Side-chain changes in a minibinder against a YCII-related domain-containing protein

Target sequence: MSSEEEAVLSEHFERLKKALADGVLILAGPCLDGEFGIVIFRARSDEEAKEFMENDPAVKQGIMTAELHPFRVSLIENQQSRDFT

Starting binder sequence: MSRRRLSPRDRRIRELAAEILRLMNERPKGGPPPEELFERIAQLIAVLSPGEDVAVYFFRPAPGRPRDAVAYA

Structure prediction before any mutation:
Amino acid sequence: MSSEEEAVLSEHFERLKKALADGVLILAGPCLDGEFGIVIFRARSDEEAKEFMENDPAVKQGIMTAELHPFRVSLIENQQSRDFT
Amino acid sequence: MSRRRLSPRDRRIRELAAEILRLMNERPKGGPPPEELFERIAQLIAVLSPGEDVAVYFFRPAPGRPRDAVAYA
Repeated sequence: MSSEEEAVLSEHFERLKKALADGVLILAGPCLDGEFGIVIFRARSDEEAKEFMENDPAVKQGIMTAELHPFRVSLIENQQSRDFT
Repeated sequence: MSRRRLSPRDRRIRELAAEILRLMNERPKGGPPPEELFERIAQLIAVLSPGEDVAVYFFRPAPGRPRDAVAYA
């Protein structure tokens, strides 16, 4: 990984730490094998959620790809039914 | 442990977060996130807010990037 990429990833982590301190971030962390990570956070609308994701420095700089997941769209109890198994 | 008066809700949140992390690391190598992971995420969202106040995004290394890029999350 280049020094520039490391700087962007550090900014990504620092942004998440600030979001945690501000009460926005609920949980973030990677798989130990590096296959993917998750970010669970407070957002009041689809637009706010998309903006938060797209402003992630690692996503903006193309070091990571990200996809917003539909879980929060439905809300309320077990809306996704059961499991994907 | 210092947080002596965790509400039942806060305790449930911590339990769900721990289970989410466990499920992320127990999946088959290179496989998709296990479906049980999504169920636990949905349960966490339901505990935190009965509305649309919580969202989730997944991130992964862009094609051709090393996996250690994700470790910075």

The 73-residue binder lays a strand, A55 to R60, between target segments G37–F41 and T65–H69, hydrogen bonding to both backbones. Its helices cover target I38, I40 and F71 and reach the L32–F36 loop and the N-terminal helix. All structures and binding outcomes here are computed, not measured. Below, changed residues belong to the binder, and the residues they contact belong to the target.

Trial 1 is Y72→R, replacing a tyrosine that rests against M1 and L9. The variant's predicted affinity is higher than that of the starting design, and the change is kept. Arginine gives up L9 but retains M1 and forms a salt bridge with E6, so a positive charge probably suits this acidic helix.

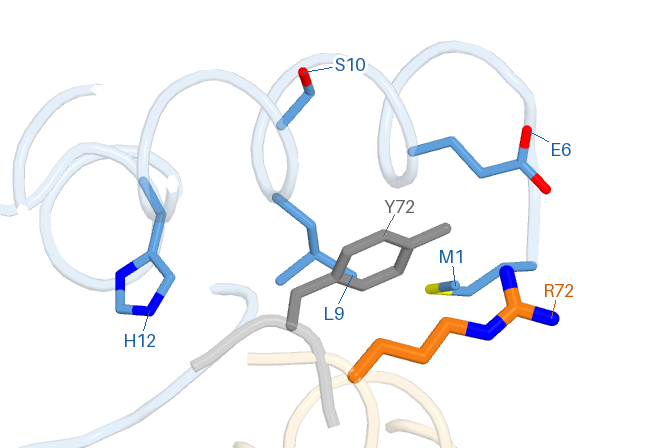
Y72→R near target M1, E6 and L9, with the old side chain gray, the new one orange and target residues blue. Throughout, dashed lines are the polar contacts of just the one model drawn; only those that persist from model to model count as bonds in the text.

Trial 2 is A55→R + R60→Q. A55 contacts F41, R60 lies against F36, and both make backbone hydrogen bonds. Predicted affinity turns out about the same, and the pair is dropped. R55 adds contacts including a salt bridge with D46, while Q60 loses F36. The backbone bonds survive and may matter more than these side chains, or the effects may cancel.

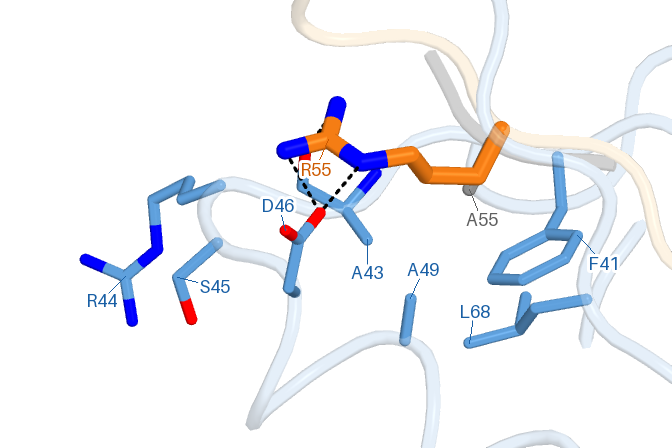
A55→R near target F41, S45, D46 and A49.

Trial 3 is N25→A + R27→Y. N25 hydrogen bonds to the L32 backbone, and R27 pairs with D33 and touches E35 and F36. The changes probably leave the binder binding far less tightly than the best design so far, and are discarded. The complex cannot be modelled reliably, but removing a hydrogen-bonding amide and a positive charge beside an acidic loop is a plausible cause.

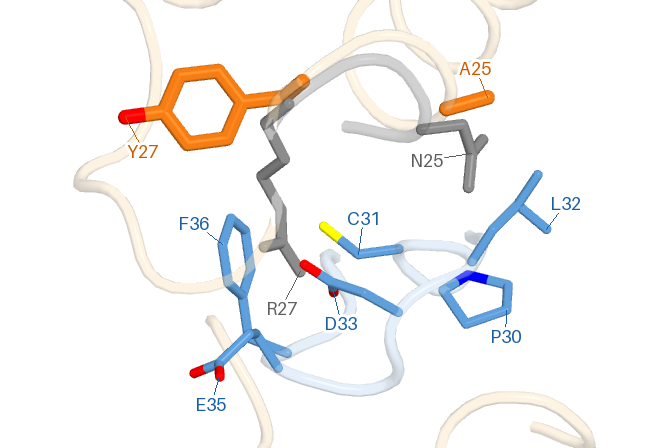
N25→A + R27→Y near target L32, D33, E35 and F36.

Trial 4 is A71→R, at an alanine that only grazes P30–L32 and G34. The change appears inconsequential for predicted binding and is set aside. Arginine lies along L32, D33 and G34 without forming a salt bridge, and this extra contact apparently adds little.

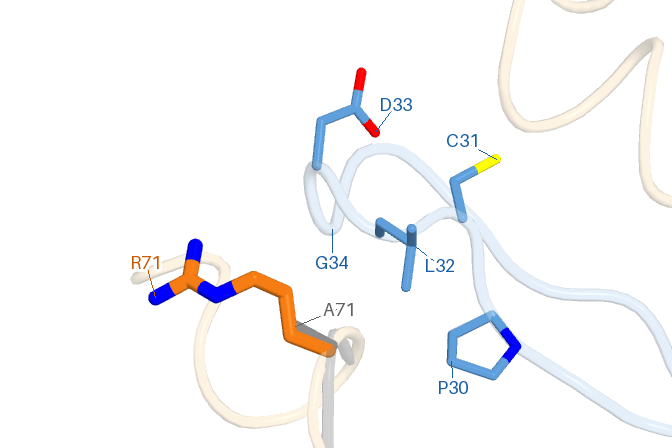
A71→R beside target P30 through G34.

Trial 5 is I41→A + A42→Y, where both original residues touch F71. Once these are made, the modelled interaction is undermined, so neither is retained. Y42 still meets F71, but A41 loses it and only brushes I38. The tyrosine may be unable to replace the isoleucine's hydrophobic packing.

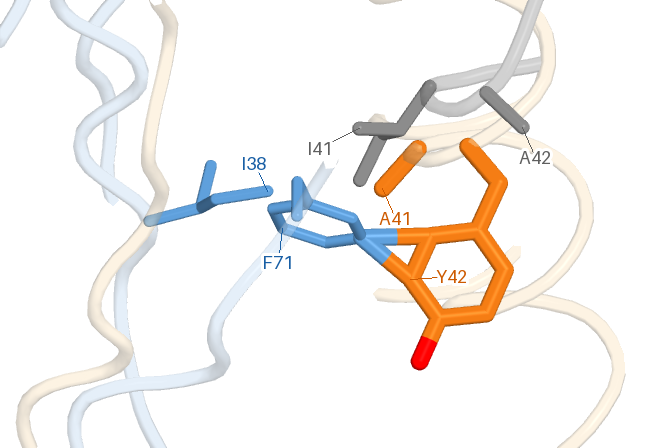
I41→A + A42→Y near target I38 and F71.

Trial 6 is V54→L + P61→A. V54 touches I26 and hydrogen bonds to target R72, while P61 has only glancing contacts. Predicted affinity is lower than for the best design so far, which stands. L54 trades its partners for R42 and a backbone bond with F71, and A61 remains peripheral. Extra bulk at 54 or lost rigidity at 61 could be responsible.

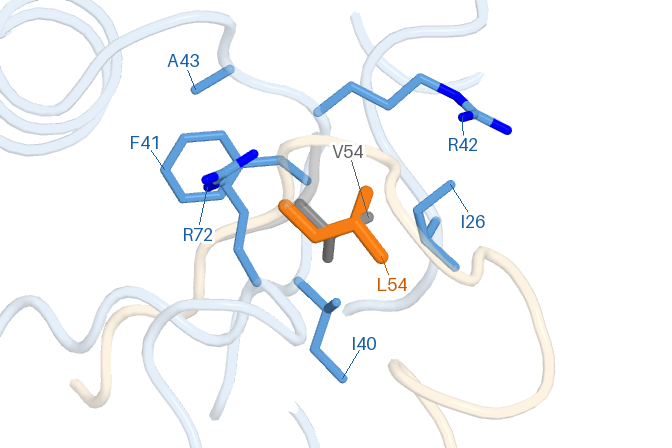
V54→L near target I26, R42 and R72.

Trial 7 is D53→S + F59→I. D53 bonds to the A43 backbone and touches R44, and F59 fits against G37, I38, V39 and M64. Computed affinity turns out lower, and the pair is rejected. The backbone bonds persist, but S53 loses R44 and I59 loses I38 and V39. Isoleucine likely fills this hydrophobic site less fully than the ring.

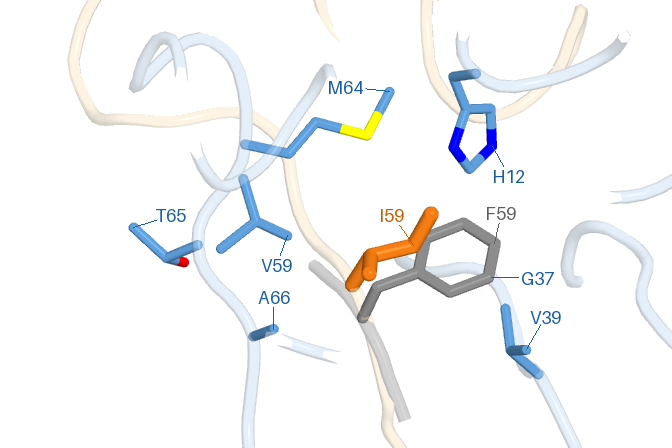
F59→I near target G37, V39 and M64.

Trial 8 is F58→P + R60→I. F58 contacts F36, I38 and H69 and bonds to the E67 backbone, while R60 touches F36 and bonds to T65. These changes are expected to loosen binding and are not adopted. No dependable bound structure emerges. Proline lacks a backbone NH and distorts strands, so it may disrupt the pairing.

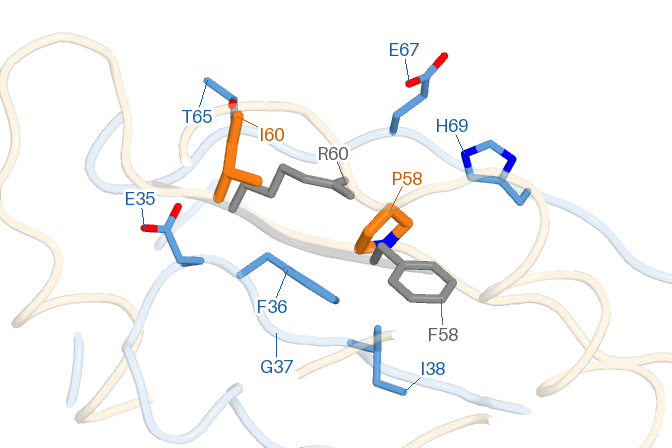
F58→P + R60→I near target F36, I38, T65, E67 and H69.

Trial 9 is E52→P + R72→H, at residues that form salt bridges with R42 and E6, respectively. The pair appears unfavorable to predicted binding and is dropped. P52 makes no lasting contact, and H72 keeps only M1. Losing the charge pairing is a likely cause, though the share of each change is unknown.

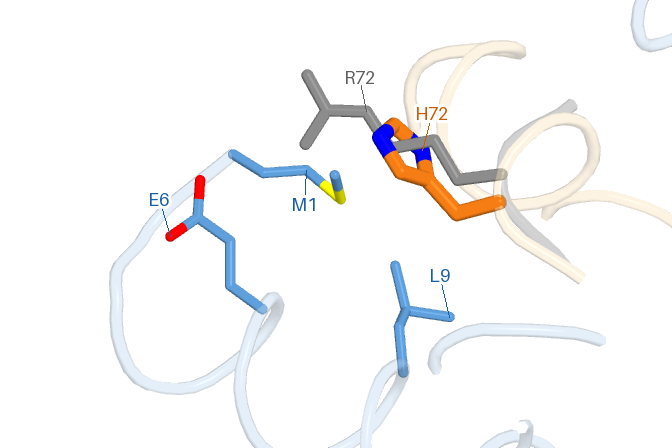
R72→H near target M1, E6 and L9.

Trial 10 is F58→W + F59→A, replacing the rings that together cover F36–V39, M64 and H69. With these made, the modelled interaction is weakened, and both phenylalanines stay. W58 touches E67 and H69 but leaves F36 and I38, and A59 packs only with M64. Backbone pairing survives, which points to lost hydrophobic packing.

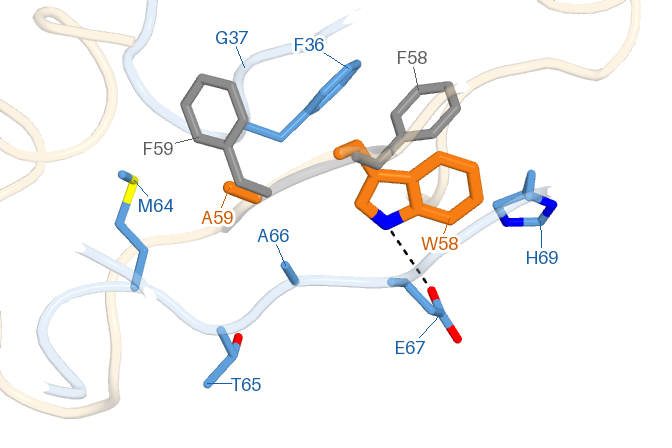
F58→W + F59→A near target F36, G37, M64, E67 and H69.

Trial 11 is N25→Q + R65→Y. N25 holds the L32 backbone, and R65 forms a salt bridge with E5. The variant's computed affinity is lower, so it is discarded. Q25 loses contact, while Y65 hydrogen bonds to E5 and touches I63. The longer amide may not fit the backbone site, and a neutral hydroxyl may be a poor substitute for the charge.

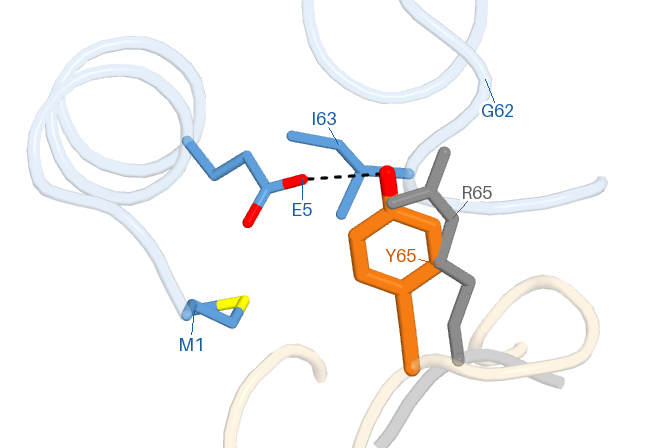
R65→Y near target E5 and I63.

Trial 12 is K29→P + A69→V. K29 only skims D33, and A69 touches L9. Predicted affinity turns out higher, and both changes are carried forward. V69 meets M1, E5 and I63 instead of L9, while P29 has no lasting target contact. Fuller packing by valine, a stiffer binder loop, or both could contribute.

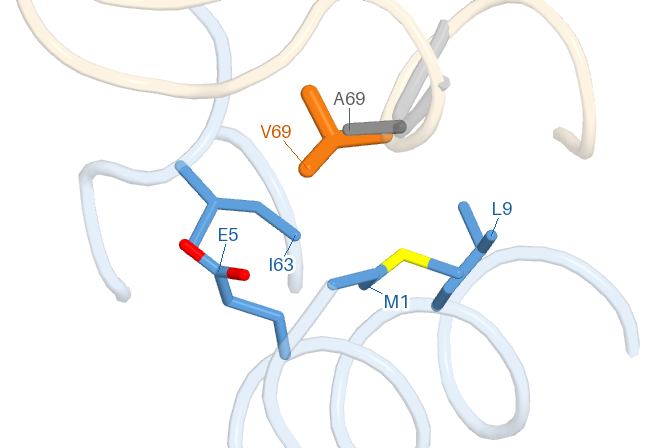
A69→V near target M1, E5, L9 and I63.

Trial 13 is L21→F + V54→A. L21 has no persistent contact, and V54 touches I26. The pair is expected to make binding tighter and is adopted. F21 only grazes P30, A54 gains a backbone bond with F71, and binder R27 and G30 engage E35. L54 made the same F71 bond in a variant predicted to be weaker, so that bond alone is an unlikely explanation. The smaller side chain may let the strand settle better.

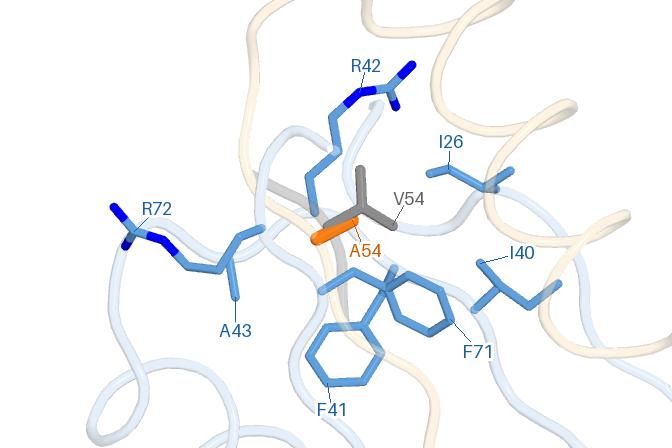
V54→A near target I26, R42 and F71.

Trial 14 is L23→I + R27→K + D53→P + A71→R. L23 makes no regular contact, R27 engages E35 and F36, D53 bonds to the A43 backbone and pairs with target R72, and A71 skirts P30–G34. The set appears favorable to predicted binding and is kept. I23 stays out of contact, K27 preserves both partners, P53 keeps A43 and exchanges R72 for R44, and R71 lies along L32–G34. Binder F21 now packs against L27 and G29, and binder R60 pairs with E35. No single change can be credited, and A71→R did little alone.

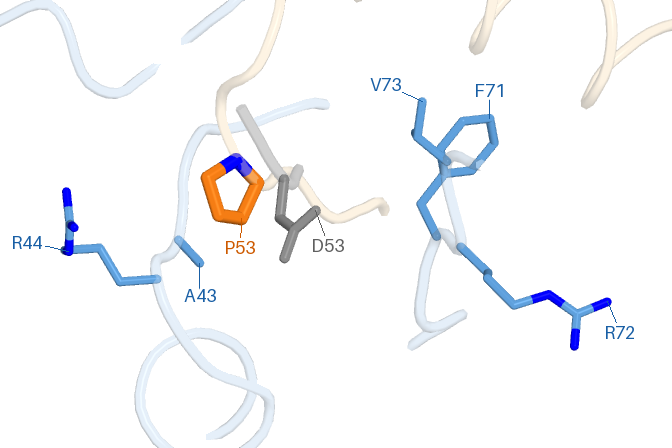
D53→P near target A43, R44 and R72.

Trial 15 is P66→S, at a proline in marginal contact with E5. Once it is made, the modelled interaction is essentially preserved, and the proline stays. Serine makes no lasting contact, consistent with a position that contributes little.

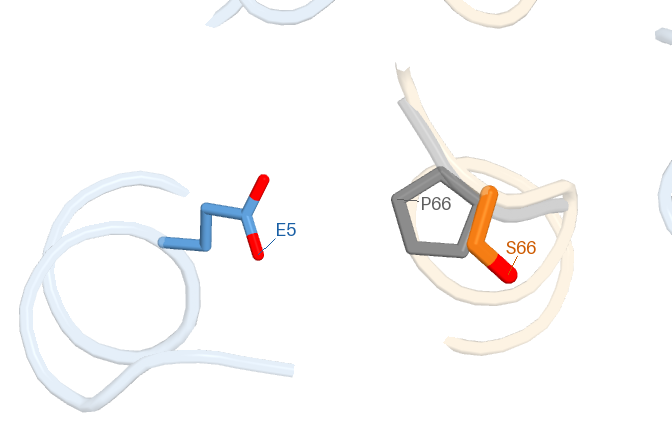
P66→S near target E5.

Trial 16 is D68→H + A73→G. D68 lightly brushes M1 and L9, and A73 does likewise around L9, H12 and F13. Predicted affinity is much lower than for the best design so far, and the pair is rejected. H68 grazes D33, G73 loses contact, and binder K27, G30 and R60 all lose their bonds to E35. The slight original contacts do not explain so large an effect, although glycine might loosen the binder's terminal helix.

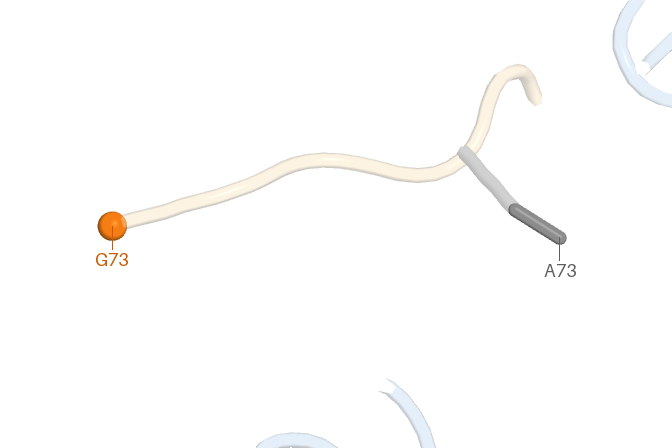
A73→G, with the old binder laid onto the new pose and no target residue close enough to draw.

Trial 17 is K27→R + S49→P + R65→N + R72→F. K27 pairs with E35, S49 hydrogen bonds to R42, R65 pairs with E5, and R72 touches M1. Computed affinity turns out lower, and the set is dropped. R27 adds a salt bridge with D33, but P49 and F72 scarcely reach their partners, and N65 exchanges E5 for the I63 backbone. These losses probably outweigh the added bridge.

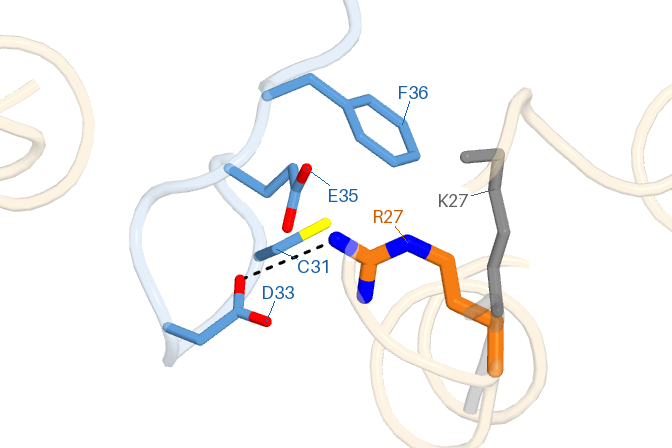
K27→R near target D33, E35 and F36.

Trial 18 is S7→T + I13→A, at residues with no sustained target contact. The changes are predicted to tighten binding and are kept. Neither new residue engages the target, although binder A17 and S49 gain packing with L27 and R42, respectively. The effect is presumably indirect, and the contacts do not establish its cause.

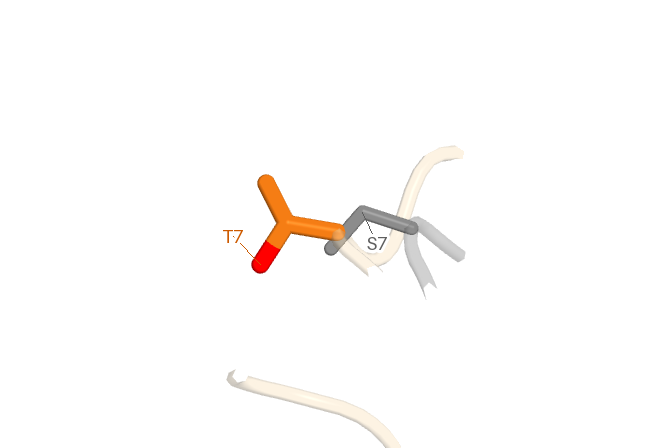
S7→T, with no target residue close enough to draw.

The trial 18 design is the best overall, with a confidently modelled interface and far stronger predicted binding than the start. It carries S7→T + I13→A + L21→F + L23→I + R27→K + K29→P + D53→P + V54→A + A69→V + A71→R + Y72→R.

Final binder sequence: MSRRRLTPRDRRARELAAEIFRIMNEKPPGGPPPEELFERIAQLIAVLSPGEPAAVYFFRPAPGRPRDVVRRA

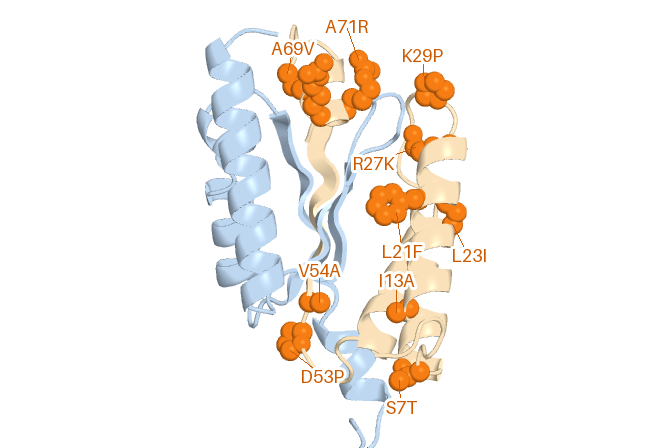
The final complex, with the target pale blue, the binder pale orange and side chains that differ from the start as orange spheres.

The predictions favor a binder strand at 54–60 that pairs with the target backbone on both sides. Binder Y57, F58 and F59 supply aromatic packing across target F36–F41, M64 and H69, while hydrophobic F21, M24, I41 and I45 cover target L27, I38, I40 and F71. Around this core, the favored designs have asparagine at 25 for the target L32 backbone, positive residues at 27 and 65 for target E35 and E5, and glutamate at 52 and serine at 49 for target R42. Arginine is preferred at 72, although its bridge to target E6 does not persist. Proline at 53, alanine at 54 and valine at 69 also appear in favorable combinations.

The predictions argue against proline at 58, smaller residues at 41 or 59, removal of the peripheral charges, and D68→H + A73→G. Most of this evidence comes from combined changes, so individual preferences remain inferences.